Scientist: One aspartate stands out at this site, set just before a tryptophan in a strand with acidic neighbours. It belongs to our target, a putative beta-lactamase-inhibitor-like PepSY-like domain-containing protein from Fulvivirgaceae.

The target sequence is MTFTSSNSTNMKKLLSLIIAISAITVVNGQDIAQSEVPSVILNNFKLNFEKATDVDWEIKGEEYKVEFEINHEDHDVWFDKKGNVLKHKQDLSLSNLPTNIKQKIETDFKSYKIDDIDKIEIAGKTTFEVELESNAGDKVVVFSSDGKVENQK

The starting design, an 88-residue minibinder with two helices, is RRLSRRERRQLRQLRRQGRQDIVRFAQRLRRQLARKQAQAVQQYRAAGGRISLQALRQELQHLRARAARKLFRFVRATRRFIRAQIAQ

This is the structural model for those sequences.
């Protein structure tokens, strides 16, 4: 296993150390207790997501992730260490998908069934990532809030 | 269309990594679920009768259902990522 063309005895020693470190981090997991969450992050979370239940925290590098549920919808929110929201992802129920997007799907994706909907907010911009299923195959379509298709896969 | 030997090897590695990620995530969910269930039982015991046994059973079922949803979503996302890599 090498992703570089360089080969050396030192590379083998470094690879062994990287594997050992990776195994340690995997075994320890990424969960953290709420008491370990910086107060600026916890205060922002409590202020903006008062109805959250079933709350789990995770740390990954310099970012904190919280997972929670509100009204049967799953939420993921990522914070930087200063307490700014980097990303908010919401597993959106179909009834909460904006009507303009539903109509766009009915018009332009008639043969597809909606499997999953994520509402994603990054830097004040909201998009809706919709997973569509058909007999011919699946696709993921990203809609802007005004209903325009920004991307599809 | 046809994949080279190198490309087939890379695909096998990608699928193996995906399975490992799913197992790892499931183990994490199992640990989270165990802690949440223990907390629910502890709260029931501490309530001195204010929480019914049926309410406890409902909370335990809710915790399991949410964990299952998280796992299902993770598995689908992992498979979708792998399919996208194959299409490239």
């Amino acid at each position: 296993m090498t992703f570089t063309s360089s080969n050396s005895t030192n590379m083998k020693k470094l690879l062994s150390l990287i594997i050992a470190i990776s195994a340690i981090t995997v075994v320890n997991g990424q969960d953290i207790a709420q008491s370990e969450v910086p107060s600026v992050i916890l205060n922002n979370f409590k202020l903006n997501f008062e109805k959250a239940t079933d709350v789990d925290w995770e740390i990954k590098g310099e970012e904190y992730k919280v997972e929670f549920e509100i009204n049967h919808e799953d939420h993921d929110v990522w914070f930087d260490k200063k307490g700014n929201v980097l990303k908010h992802k919401q597993d959106l129920s179909l009834s909460n998908l904006p009507t303009n997007i539903k109509q766009k799907i009915e018009t332009d994706f008639k043969s597809y069934k909606i499997d999953d909907i994520d509402k994603i907010e990054i830097a004040g911009k909201t998009t809706f990532e919709v997973e569509l299923e058909s007999n011919a195959g699946d696709k993921v379509v990203v809609f802007s809030s005004d209903g325009k298709v920004e991307n599809q896969k | 269309r046809r994949l080279s030997r190198r490309e087939r090897r890379q695909l096998r590695q990608l699928r193996r990594q995906g399975r490992q990620d799913i197992v790892r995530f499931a183990q994490r969910l199992r640990r989270q679920l165990a802690r949440k269930q223990a907390q629910a039982v502890q709260q029931y015991r501490a309530a001195g009768g204010r929480i019914s046994l049926q309410a406890l059973r409902q909370e335990l079922q809710h915790l399991r259902a949410r964990a299952a949803r998280k796992l299902f979503r993770f598995v689908r996302a992992t498979r979708r990522f792998i399919r996208a890599q194959i299409a490239q």

Colleague: That aspartate is the target's D56, which pairs with the binder's K36 at the start. Every structure and outcome here is computed from modelled interfaces, not measured. Each trial changes the best design so far, the template, and is compared with it.

Scientist: What do L3→F and D21→N do?

Colleague: The modelled interface improves, and both enter the template. Neither old residue had a steady contact. F3, in the opening loop, grazes the target's K13, while N21, in the first helix, hydrogen-bonds to the backbone of target I24. An amide can donate that bond where a carboxylate cannot. Binder R6 and E7 also settle against the target's helix, though the credit cannot be divided between the replacements.

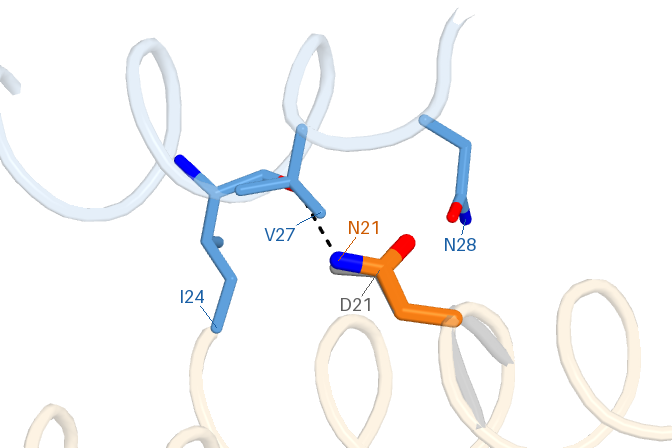
D21→N near target I24, V27 and N28, with the old binder laid onto the new pose, the old side chain gray, the new one orange and target residues blue. Each close-up shows one of several predicted models, with close polar atoms joined by dashes; the discussion ignores those that don't recur across predictions.

Scientist: And F3→I with Q32→Y?

Colleague: That pair underperforms in silico. I3 loses the light touch on K13, and Y32, in the first helix, trades a hydrogen bond to target D31 for contact with D56. The pose shifts, and R6 and E7 leave the target's helix. Either replacement could be responsible, and neither is kept.

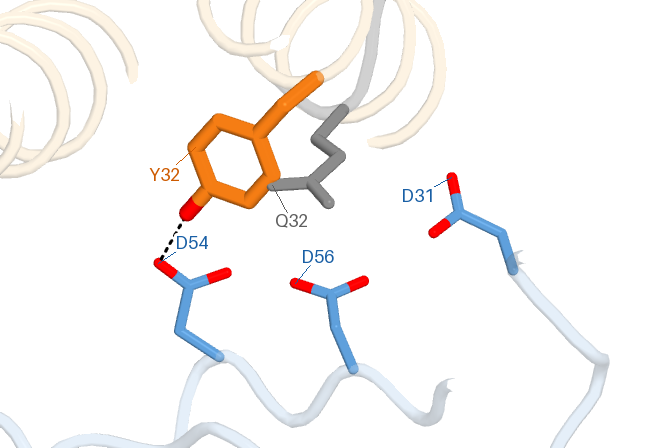
Q32→Y with target D31, D54 and D56.

Scientist: How about R73→I and R83→I, in the second helix?

Colleague: Predicted binding is far weaker, so both are dropped. The variant cannot be placed reliably. R73 had formed salt bridges with target D74, D91 and D118, whereas R83 had no steady partner. Putting a hydrocarbon among those carboxylates is the likelier cause, although this trial does not isolate it.

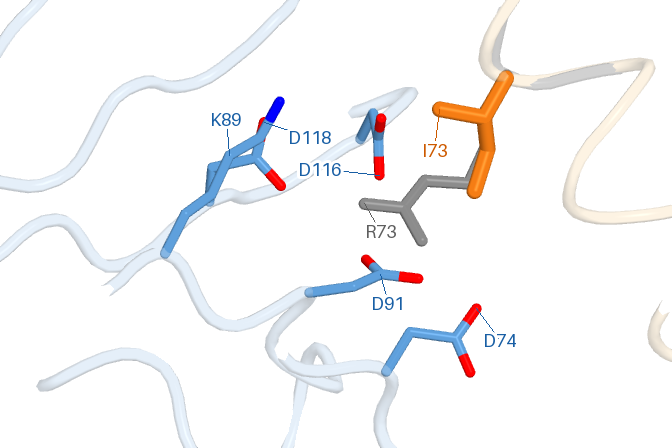
R73→I laid onto the earlier pose, near target D74, K89, D91, D116 and D118.

Scientist: What happens with L63→Y and R80→L?

Colleague: The modelled interface deteriorates, and the template stands. Both sit in the second helix. Y63 makes fuller contact with target D54, but L80 gives up arginine's salt bridge to E131 and its contact with V140. The pose moves, again taking R6 and E7 off the target's helix. The missing charge may contribute.

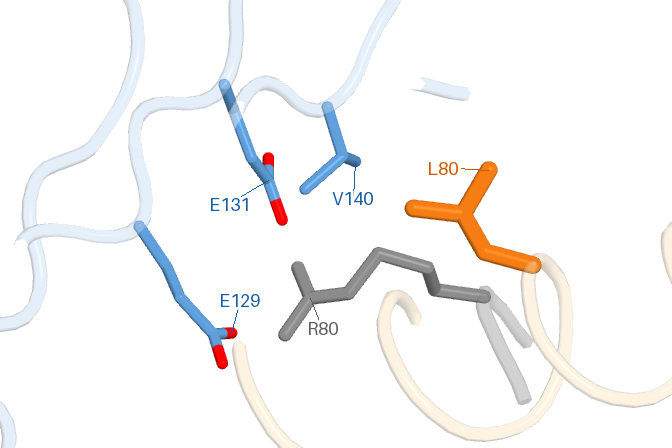
R80→L with target E129, E131 and V140.

Scientist: And R83→T alone?

Colleague: Predicted binding is essentially unchanged, so R83 stays. Neither side chain holds a steady contact, which suggests the position contributes little in this template.

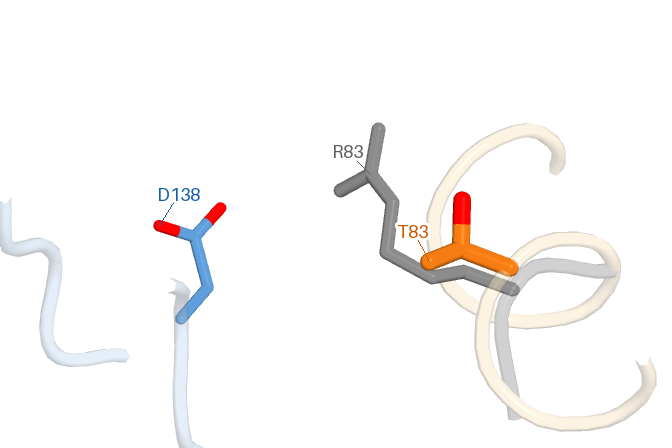
R83→T near target D138.

Scientist: What about R24→Q and F25→L, in the first helix?

Colleague: Together they give a predicted gain and are carried forward. R24 had brushed target T25 and N28; Q24 brushes only N28, and L25 loses phenylalanine's faint contact with it. Those changes hardly explain the result. Elsewhere, binder Q10 meets target I18 and R35 pairs with D56, while K70 loses its bridge to D56 and other contacts lapse, so the benefit may be indirect.

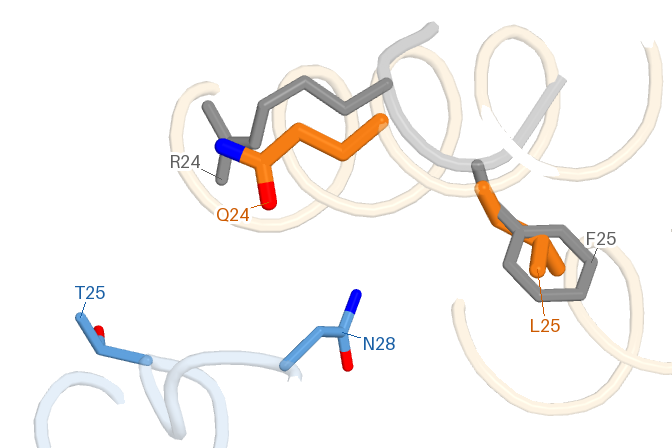
R24→Q and F25→L with target T25 and N28.

Scientist: Does R6→Q matter?

Colleague: It is neutral in silico and is not adopted. Both residues rest against target L14 from the first helix. A leucine offers no charge to pair with, so the side chain's carbon stem probably suffices.

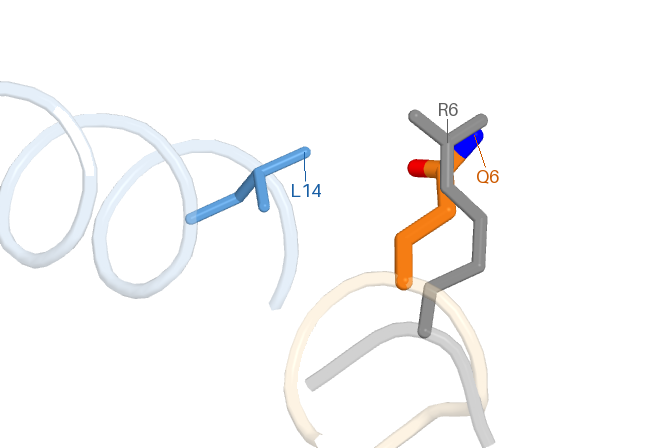
R6→Q beside target L14.

Scientist: What does R66→Y do, in the second helix?

Colleague: It brings a large predicted loss and is rejected. R66 had bridged to target D54 and D74, hydrogen-bonded to the backbone of D54 and F68, and lain against E69. With tyrosine, no dependable pose emerges. A rigid, neutral ring presumably cannot replace a flexible, charged group that donates several hydrogen bonds.

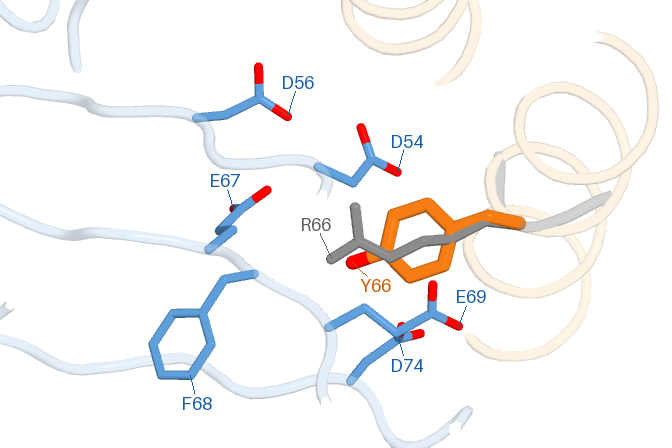
R66→Y laid onto the earlier pose, near target D54, D56, E67, F68, E69 and D74.

Scientist: How do K36→H and R76→K fare?

Colleague: They outperform the template in silico and become part of it. In the first helix, H36 exchanges lysine's salt bridges to target D54 and D56 for close contact with both and a hydrogen bond to D56. In the second, K76 keeps arginine's bridges to D115 and D116 and adds E131. Binder R31 and R69 gain bridges to D31 and D91, while R66 lets go of D54. Either replacement, or this wider rearrangement, could account for the gain.

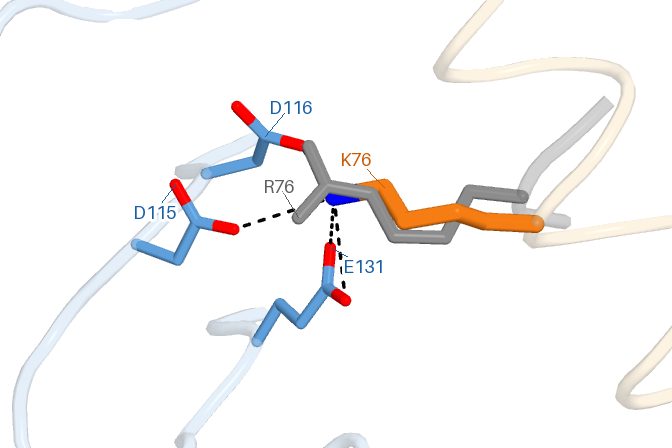
R76→K with target D115, D116 and E131.

Scientist: And R83→Y?

Colleague: This is expected to hurt, so it is left out. In the current template R83 forms a salt bridge with target D138, while tyrosine finds no steady partner. Binder E7 also loses K13. That bridge may explain the contrast with threonine, which was tried when R83 had no partner to lose.

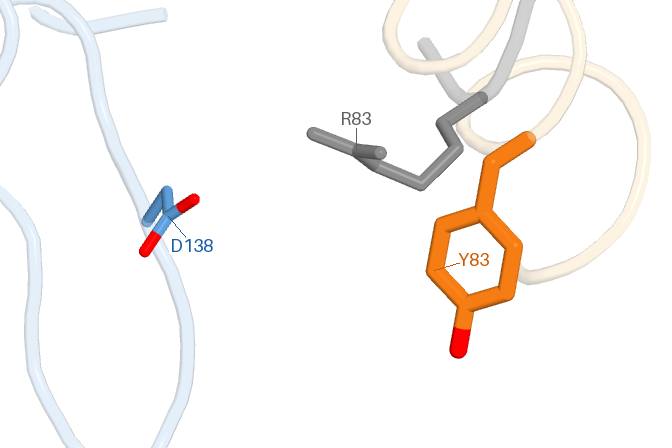
R83→Y near target D138.

Scientist: What about K70→R, in the second helix?

Colleague: The prediction stays about level, and K70 remains. Arginine keeps the bridge to target E67 and adds D74 and D76, but it also approaches the positive K65, and binder R69 loses D116. These effects may cancel; extra salt bridges need not improve a design.

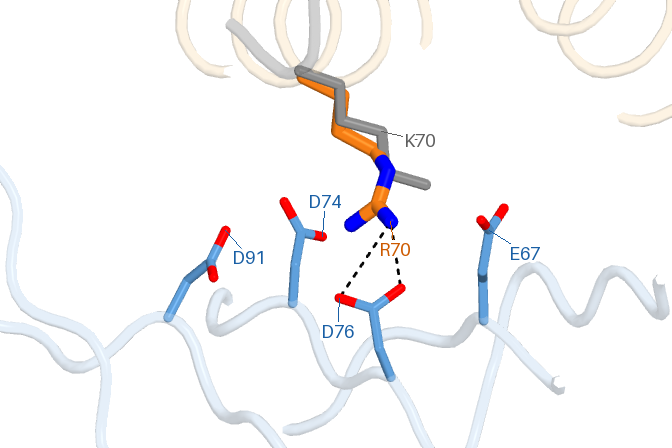
K70→R with target E67, D74, D76 and D91.

Scientist: And V23→R with R73→K?

Colleague: Predicted binding is weaker, and neither is retained. Position 23, in the first helix, has no steady contact either way, and K73 keeps arginine's bridges to target D91, D116 and D118. Binder R69 loses D116, but it did so in the previous trial without a net cost. The contacts leave this result unexplained.

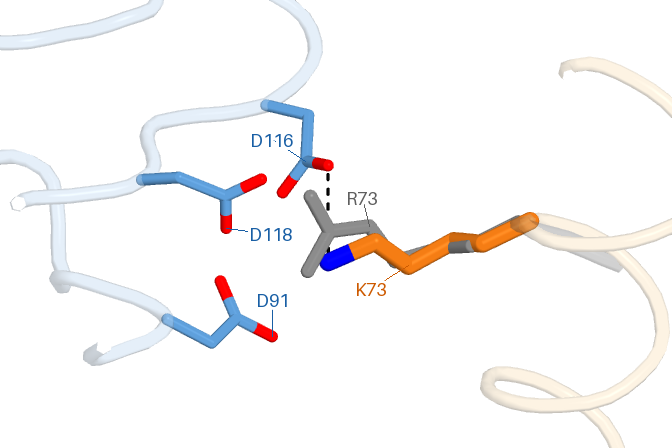
R73→K with target D91, D116 and D118.

Scientist: What comes of R69→L?

Colleague: The modelled interface deteriorates sharply, so arginine stays. From the second helix, R69 had bridged to target D91 and D116; leucine holds nothing steadily. Far away, binder E7 loses L17, and Q10 and Q13 lose I21. This charge seems to help seat the whole binder.

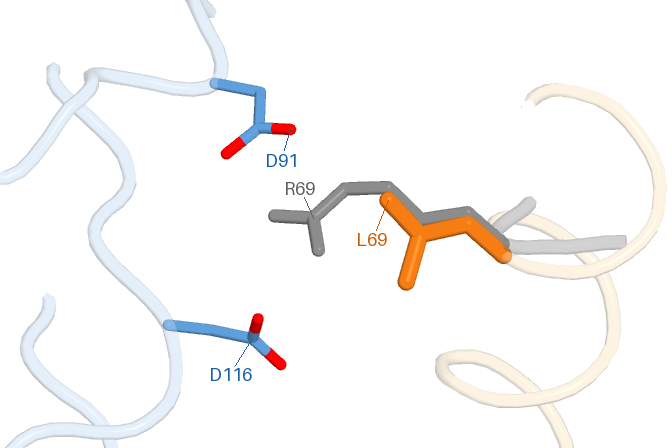
R69→L near target D91 and D116.

Scientist: How about Q85→V and A87→G, near the binder's C terminus?

Colleague: They make no appreciable difference in silico and are not taken up. V85, late in the second helix, keeps contact with target A20 and adds L17. G87, in the closing loop, loses alanine's slight touch on K13. Valine suits those nonpolar neighbours, but the pair shows no net benefit.

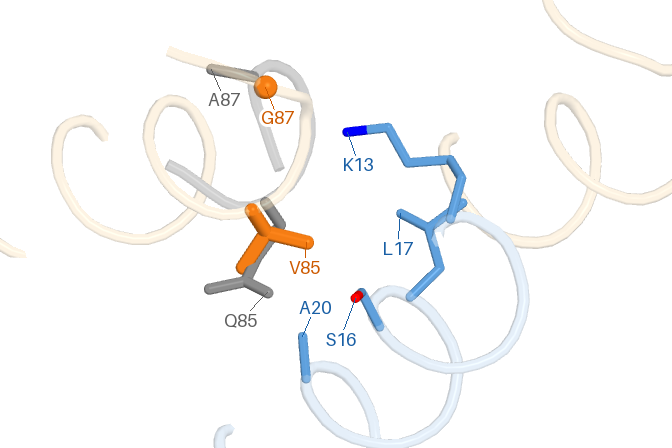
Q85→V and A87→G with target K13, S16, L17 and A20.

Scientist: What if R66→Y comes with R80→Q?

Colleague: The predicted loss is large, and the template is kept. No trustworthy pose is found. R66 had been bridging to target D74 and lying against E69, while R80 paired with E131 and touched V140. R66→Y alone did similar damage earlier, so it could be enough here, leaving the effect of Q80 unknown.

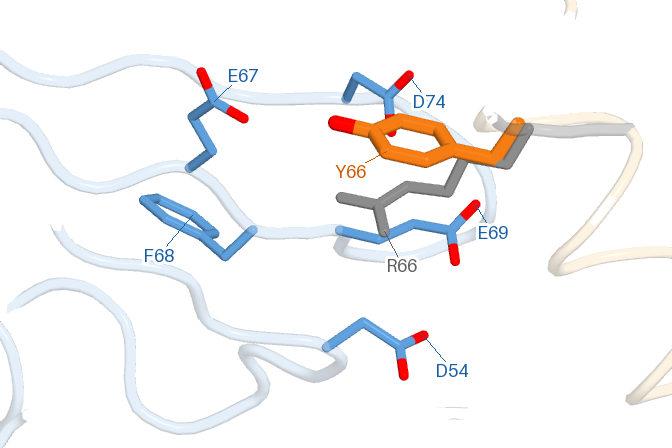
R66→Y laid onto the earlier pose, near target D54, E67, F68, E69 and D74.

Scientist: And E59→R, in the second helix?

Colleague: Predicted binding is stronger, and the replacement is kept. E59 had put a negative charge near target D54; arginine forms a salt bridge there instead. Turning repulsion into attraction plausibly explains the gain, even though binder R69 loses D116.

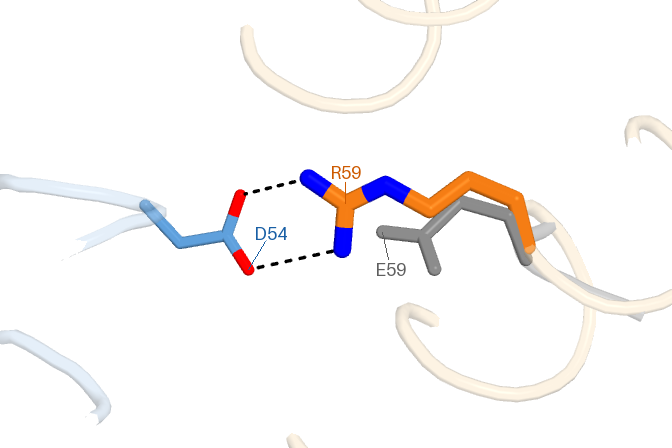
E59→R beside target D54.

Scientist: Which design comes out best overall?

Colleague: The one carrying L3→F, D21→N, R24→Q, F25→L, K36→H, E59→R and R76→K. It far outperforms the start in silico, and its interface is predicted with confidence.

Its sequence is RRFSRRERRQLRQLRRQGRQNIVQLAQRLRRQLARHQAQAVQQYRAAGGRISLQALRQRLQHLRARAARKLFRFVKATRRFIRAQIAQ

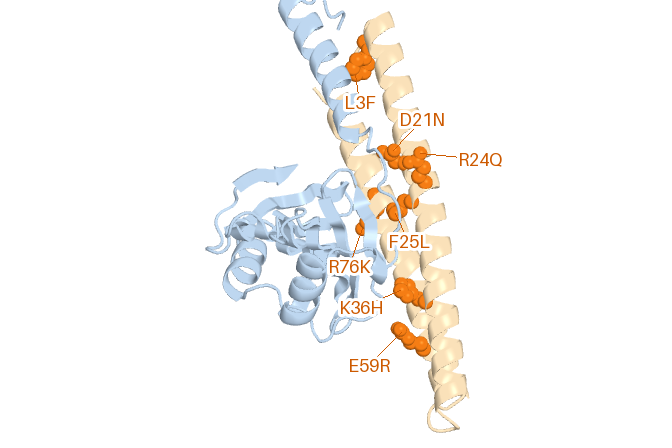
The whole final complex, with the target pale blue, the binder pale orange and side chains that differ from the start as orange spheres.

Scientist: So what does this target want from a binder?

Colleague: The predictions favor positive side chains along the second helix, facing the target's acidic strands and loops. The clearest cases are arginines at 66 and 69, both near D74 in the final model, and at 59, opposite D54. Binder R73, K76 and R80 extend that row to D91, D115, D116, D118 and E131, though they were changed only in paired trials. K70 serves E67 about as well as arginine would, and R83 reaches D138.

Along the first helix, the models favor nonpolar groups and side-chain stems, such as binder E7, Q10 and L14, against the target's L17 and I21. Further along come hydrogen-bonding residues: N21 to the target's I24 backbone, Q24 to N28 and H36 to D56, each introduced alongside another replacement. The predictions argue against a negative charge beside D54, and against exchanging a salt-bridging arginine for an aliphatic or aromatic residue.